# Redesigning a minibinder against a DUF5615 family PIN-like protein

The binder covers a surface where an exposed β-strand runs beside a helix, on a DUF5615 family PIN-like protein from Acidimicrobiales. All structures and binding outcomes here come from computation, not measurement.

Target sequence: MRWLIDEMLPDSIADALNDKGHDAVSIASLGLRGAQDSEVLQIAVSDHRVLVTENFADFASLVEKRQQHDEECAPVVFLRKSAFPSGGALTSRVAEHLDRWAADNPDPYRGLH

Starting 63-residue binder: NLTFYQQMIELYEKLEEASEKLKKSSDKEEKKKLKEELKEIEKKMKSLMKENPELARFFYFIN

Predicted complex (target, then binder):
Amino acid sequence: MRWLIDEMLPDSIADALNDKGHDAVSIASLGLRGAQDSEVLQIAVSDHRVLVTENFADFASLVEKRQQHDEECAPVVFLRKSAFPSGGALTSRVAEHLDRWAADNPDPYRGLH
Amino acid sequence: NLTFYQQMIELYEKLEEASEKLKKSSDKEEKKKLKEELKEIEKKMKSLMKENPELARFFYFIN
Repeated sequence: MRWLIDEMLPDSIADALNDKGHDAVSIASLGLRGAQDSEVLQIAVSDHRVLVTENFADFASLVEKRQQHDEECAPVVFLRKSAFPSGGALTSRVAEHLDRWAADNPDPYRGLH
Repeated sequence: NLTFYQQMIELYEKLEEASEKLKKSSDKEEKKKLKEELKEIEKKMKSLMKENPELARFFYFIN
């Protein structure tokens, strides 16, 4: 699956997904640290990637605005900060969940609709 | 007065507040109550998404 990892999340999540056979990039690895959330969402749309973020409030508002204006949108996978361990186990836990999610949602732009 | 997105944002904020309290708690009974509160908030979010499938299609939550 093609993924875009938000800059607040560890870059190692992208590496772990790529080790599992995905095509993941992070905002940080693209040299786009500090990009506004609207720009991050547009990059996911333009590059046909599923956005992974923990910033639900801001991205939910952006998705609402795109729908109100009949604009294209990308699927967004939200991580609950509280559902995952902080520290070293975060990367492996997140990558395992995203890999499973991708297996359950093989066409996320269509399945998400 | 509230859209699906605004209701989801409010529920998520409550979810994160309860989660932070749980992380800081050292009392077993308080932890149990907070875990039950988290389950209720998650149930409300899932119910809201089920009632609004066209809007929920852009969102996935990983637990």

The binder's first helix lies across the target's Phe56, Ala60 and Glu64 and reaches Arg80 and Ser82. Its C-terminal strand pairs with the target's strand at Phe78. Each design makes substitutions in the template, the best binder so far.

## 1. E16Q and K23S

Carrying E16Q and K23S, the binder is predicted to bind like the template. Its Glu16 hydrogen-bonds to the target's Ser82, which its Lys23 only grazes. Neither replacement keeps a steady contact, so these polar interactions seem dispensable here.

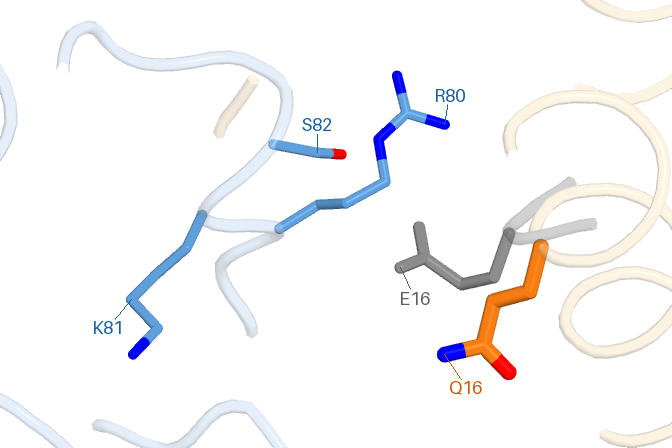
E16Q near the target's Arg80, Lys81 and Ser82, with the old side chain gray, the new one orange and target residues blue. The close-ups each come from a single predicted structure, whose polar contacts are dashed; only those that persist from model to model count as bonds in the text.

## 2. L15I and E42K

Compared with the template, L15I with E42K is predicted to preserve affinity. The binder's Ile15 packs against the target's Arg80 as leucine does, while its Lys42 replaces a salt bridge to that arginine with a like charge. The bridge probably contributes little, as is common for exposed ion pairs.

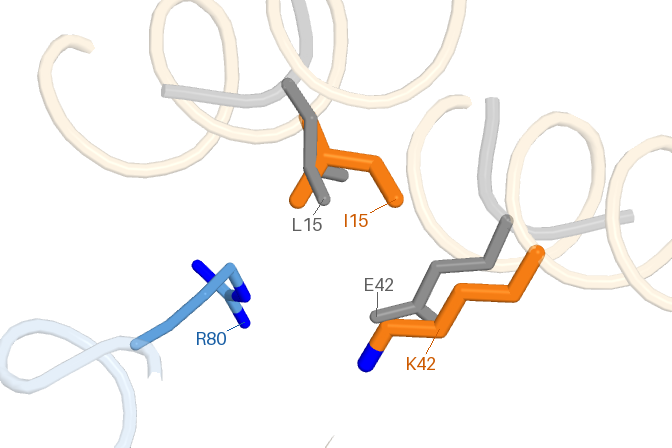
E42K and L15I beside the target's Arg80.

## 3. E13S, E42Q and F58N

E13S, E42Q and F58N together are neutral for predicted binding. Binder position 13 has no steady contact either way, and Gln42 gives up the salt bridge. The binder's Asn58 trades packing on the target's Leu112 for packing on Val63 and hydrogen bonds to Gln67 and the Ala74 and Val76 backbones. Gains may offset losses.

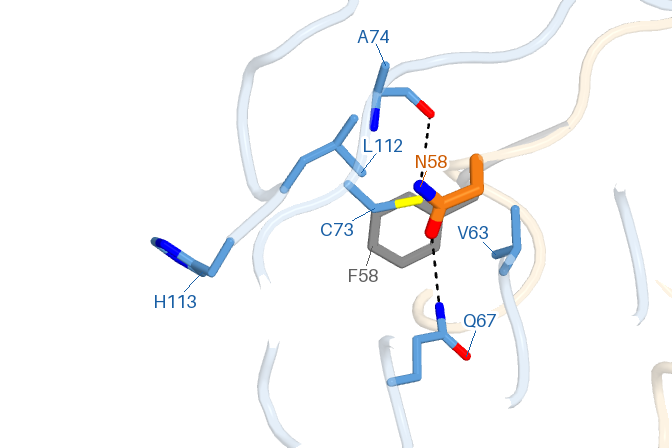
F58N among the target's Val63, Gln67, Ala74 and Leu112.

## 4. T3V, M8R and Y60H

With T3V, M8R and Y60H on the binder, predicted binding falls below the template's. No reliable pose emerges, so only the old contacts offer clues. Valine cannot make the binder's Thr3 hydrogen bond to the target's Glu64, arginine brings charge where methionine covers the target's Phe56, and histidine offers less surface to the target's Val77 and Trp101. Their effects cannot be separated.

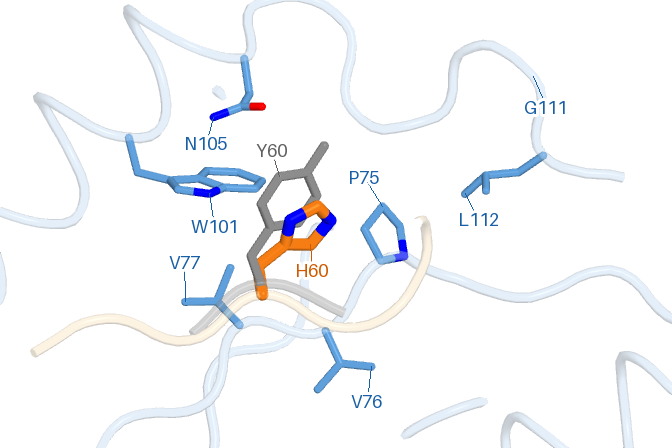
Y60H near the target's Val76, Val77 and Trp101.

## 5. Y5P, I9Q and L55G

After Y5P, I9Q and L55G, modelled binding is reduced, and the binder's placement is uncertain. In the template, its Tyr5 rests on the target's Ala60, Val63 and Glu64, its Ile9 on Phe56, Ala57 and Ala60, and its Leu55 brushes Gln67. Glutamine makes a nonpolar contact polar, while proline and glycine may unsettle the binder's helices.

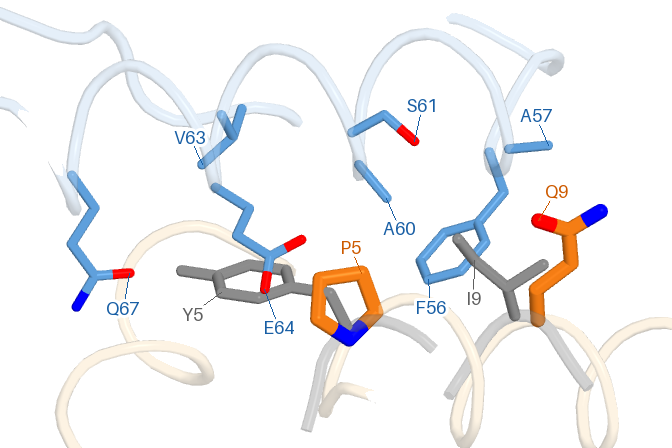
Y5P and I9Q facing the target's Phe56, Ala60 and Glu64.

## 6. Y5L, F59H and N63T

Carrying Y5L, F59H and N63T, the binder is expected to bind worse than the template. It finds no dependable pose. The substitutions remove side chains that hydrogen-bond to the target's Gln67 and Arg80, and binder position 59 becomes more polar where it meets the target's Phe56 and Phe78. Any of these could contribute.

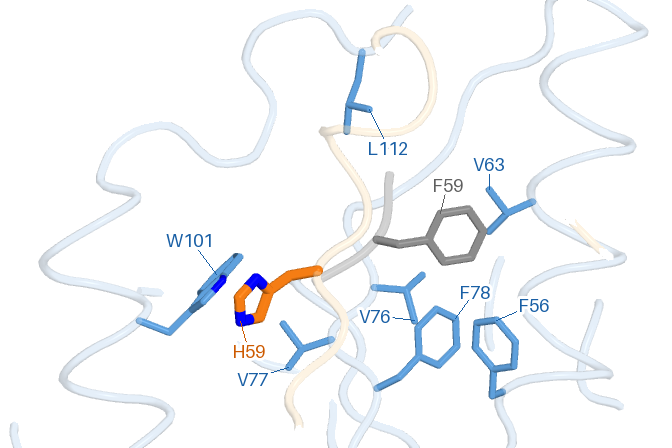
F59H beside the target's Phe56 and Phe78.

## 7. L15I, F58Y and Y60W

L15I, F58Y and Y60W are predicted to preserve the template's affinity. The binder's Ile15 again meets the target's Arg80. Its Tyr58 adds packing on the target's Val63 and Cys73, and its Trp60 reaches the target's Asn105 while keeping Val77 and Trp101. Larger rings fit, but the added contacts bring no evident gain.

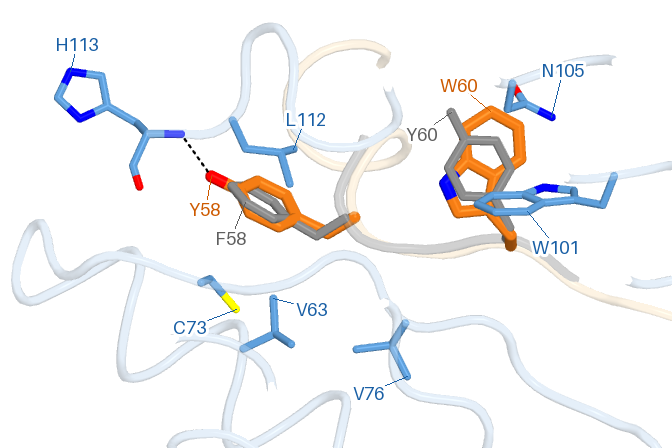
F58Y and Y60W near the target's Val63, Cys73, Trp101 and Asn105.

## 8. M8E and I9R

M8E with I9R is unfavorable for predicted binding. The complex no longer takes a convincing shape. The binder's Met8 and Ile9 both cover the target's Phe56, and charged replacements would have to shed water against a nonpolar patch, a likely reason for the loss.

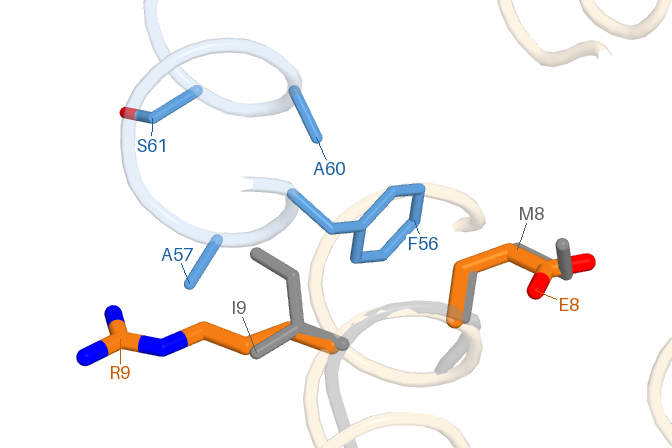
I9R and M8E over the target's Phe56, Ala57 and Ala60.

## 9. Y5K, L15Y and R57D

With Y5K, L15Y and R57D, computed binding is down against the template. Lysine replaces the binder's ring on the target's Ala60 and Val63, tyrosine adds bulk by the target's Arg80, and aspartate reverses a charge near the target's Leu112. Without a trustworthy pose, the cause stays open.

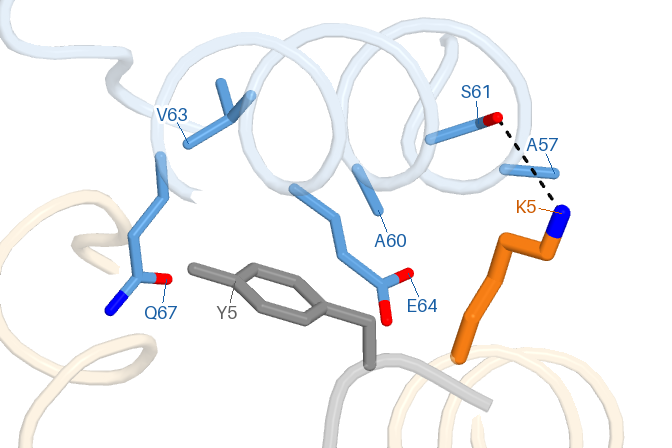
Y5K facing the target's Ala60, Val63 and Glu64.

## 10. L55I, R57F and Y60V

After L55I, R57F and Y60V, predicted binding is essentially unchanged. The pose shifts, however. The binder's Phe57 now meets the target's Phe56 and Phe78, its Val60 pairs with the target's Phe78 and Arg80 backbones, and its Ile55 grazes the target's Leu112. The strand appears to slide along its partner, with new packing perhaps offsetting contacts lost at binder positions 3, 5 and 8.

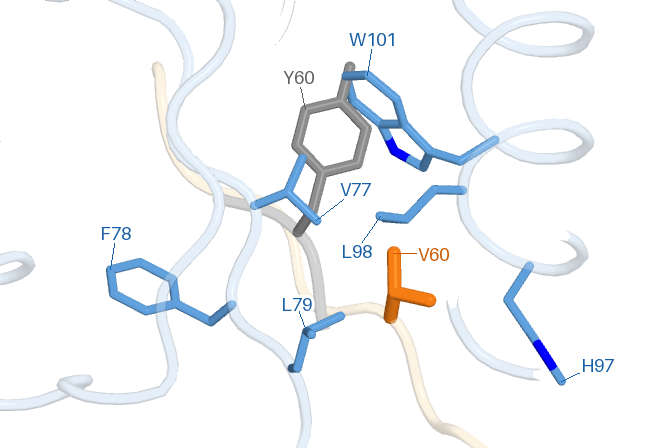
Y60V near the target's Val77, Leu79, His97 and Trp101, with the old binder laid onto the new pose.

## 11. L55F and F61W

Carrying L55F and F61W, the binder is modelled as binding like the template. Its Phe55 still only skims the target's Gln67. Its Trp61 keeps the target's Phe56 and Phe78 and adds Arg80, suggesting room for a larger aromatic without much reward.

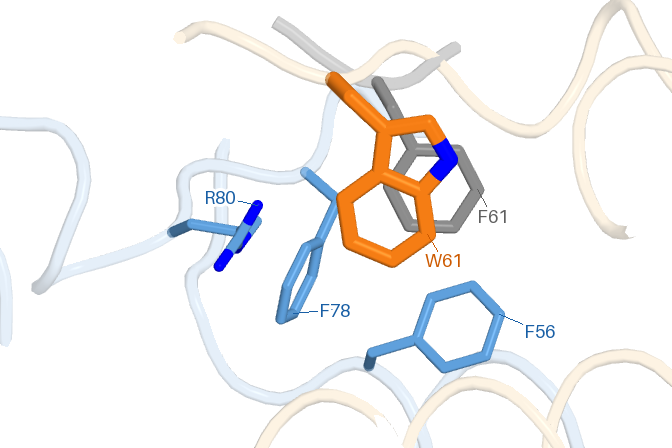
F61W beside the target's Phe56, Phe78 and Arg80.

## 12. Y5A and K44E

Y5A with K44E is predicted to enhance affinity greatly over the template. The binder's Ala5 loses tyrosine's contacts with the target's Val63 and Gln67 but still packs on Ala60 and Glu64. The backbones of binder residues 4 and 5 now hydrogen-bond to the target's Glu64. A small side chain plausibly lets that carboxylate cap the free amide groups at the start of the helix.

The binder's Glu16 also gains contacts with the target's Arg80 and Lys81, while its Glu42 salt bridge disappears. Binder position 44 makes no steady contact, making Y5A the likelier cause, though neither substitution is tested alone. This design becomes the template.

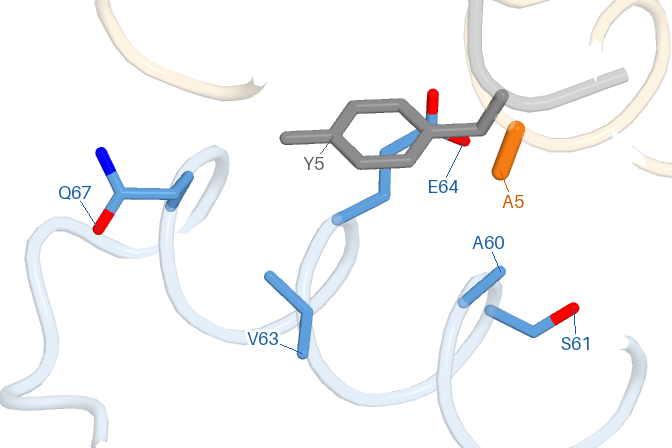
Y5A against the target's Ala60, Val63, Glu64 and Gln67.

## 13. A5T and M8D

A5T with M8D is strongly unfavorable for predicted binding. No credible pose remains. Branched threonine may crowd the binder's approach to the target's Glu64, and aspartate puts charge by the target's Phe56. Every design with a charge at binder position 8 has fared worse, always alongside other substitutions.

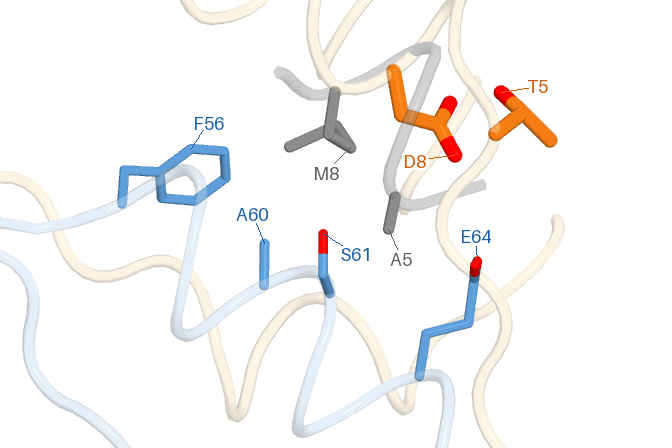
A5T and M8D near the target's Phe56, Ala60 and Glu64, with the variant laid onto the earlier design's pose.

## 14. R57K, F58H and Y60H

With R57K, F58H and Y60H, predicted binding rises above the template's. The binder's Lys57 loses arginine's hydrogen bond to the target's Gly111 backbone. Its His58 keeps packing on the target's Val63, Cys73 and Leu112, and its His60 on Val77 and Trp101. Both retain their backbone pairing with the target's strand.

These contacts do not explain the gain, and no single substitution can claim it. Y60H is evidently acceptable here, despite its presence in design 4. All three substitutions pass into the new template.

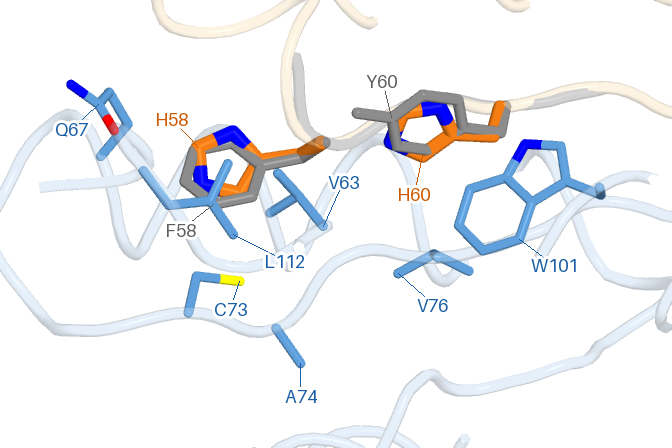
F58H and Y60H near the target's Val63, Cys73, Val76 and Trp101.

## 15. K23Q, L55S and F59Y

After K23Q, L55S and F59Y, modelled binding is sharply reduced. In this template the binder's Leu55 packs on the target's Val63, Glu64 and Gln67, whereas Ser55 makes only a backbone hydrogen bond to Gln67. The binder's Tyr59 keeps phenylalanine's packing and bonds to the target's Ala60 backbone, and its Gln23 lets go of the target's Ser82. Binder residue 4 also loses its bond to the target's Glu64.

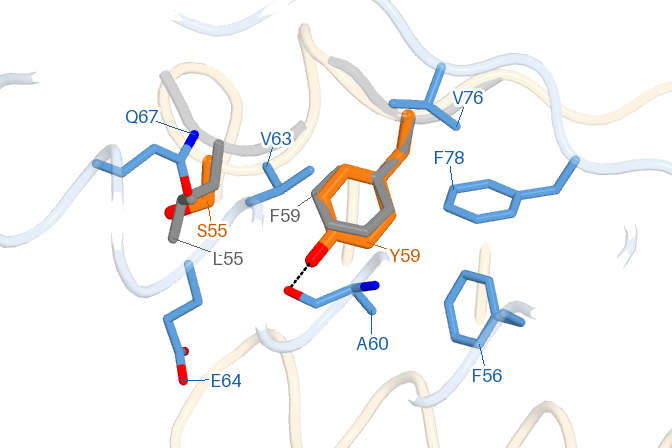
F59Y and L55S among the target's Phe56, Val63, Glu64 and Gln67.

## 16. L38M, L55S and F59Y

Carrying L38M, L55S and F59Y, the binder is predicted to bind worse than the template. Its Ser55 and Tyr59 behave as before, and its Phe4 and Ala5 again lose contacts with the target's Glu64 and Ala60, respectively. The binder's Met38 makes only glancing contact with the target's Arg80.

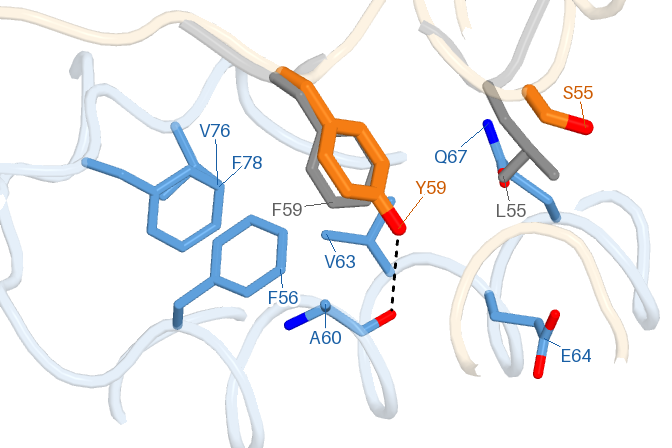
F59Y and L55S near the target's Ala60, Val63 and Phe78.

## 17. L55S and F59Y

L55S and F59Y alone are predicted to reduce affinity greatly against the template. The same contacts vanish at binder positions 4, 5 and 55, so the loss does not require K23Q. L38M may soften it in design 16, though the contacts do not show how.

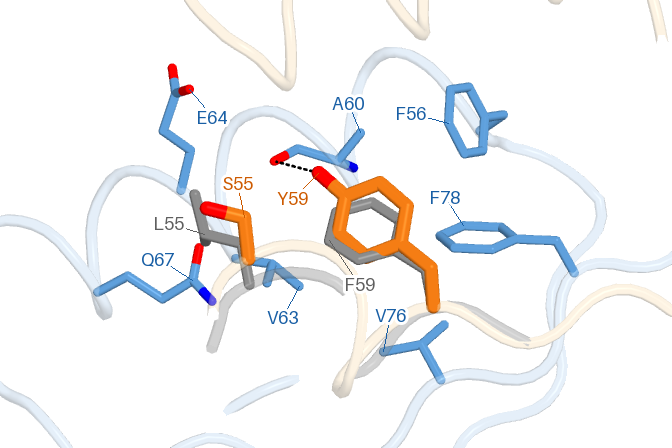
F59Y and L55S beside the target's Ala60, Glu64 and Gln67.

## 18. L55S and N63H

L55S with N63H is highly unfavorable for predicted binding. The binder's His63 loses asparagine's hydrogen bond to the target's Arg80 but keeps a backbone bond to His97. With binder Phe59 intact, the packing at position 55 and the bond from Phe4 to the target's Glu64 still disappear. L55S is thus the common suspect, although never tested alone: leucine may brace the target's helix beside the binder's N-terminus.

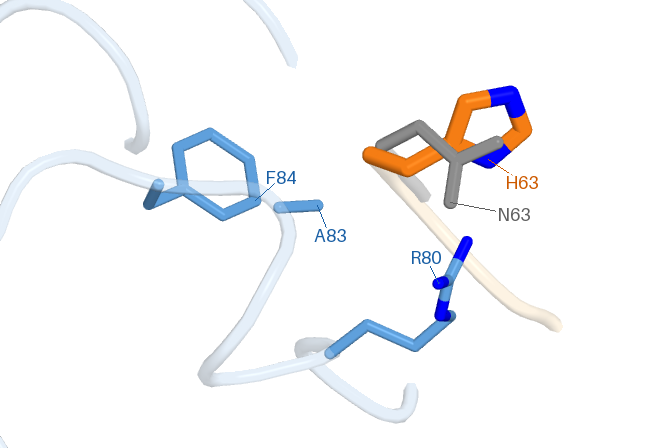
N63H near the target's Arg80, Ala83 and Phe84.

## What this target wants from a binder

The best design is design 14, carrying Y5A, K44E, R57K, F58H and Y60H. It is predicted to bind far better than the starting binder, with a confidently modelled interface.

Final sequence: NLTFAQQMIELYEKLEEASEKLKKSSDKEEKKKLKEELKEIEKEMKSLMKENPELAKHFHFIN

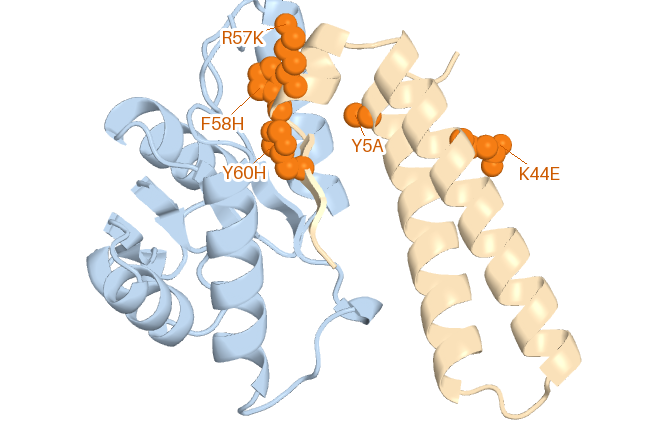
The final complex, with the target pale blue, the binder pale orange and side chains that differ from the start as orange spheres.

The predictions favor a nonpolar core around the target's Phe56 and Phe78, supplied by the binder's Met8, Ile9, Tyr12, Phe59 and Phe61. The binder's strand pairs with the target's Val76 and Phe78 backbones, and its Ile62 packs among the target's Leu79, Phe84, His97 and Trp101. Binder positions 58 and 60 accept varied side chains, with histidines in the best combination.

At the target's Glu64, the predictions favor alanine at binder position 5, with the helix backbone free to donate hydrogen bonds, and a hydrophobic residue such as leucine at position 55. Polar contacts around the target's Arg80 and Ser82 appear more negotiable, especially the salt bridge from binder position 42. The substitutions to avoid, judging from combined changes, are charges at binder positions 8 and 9 and serine or glycine at 55.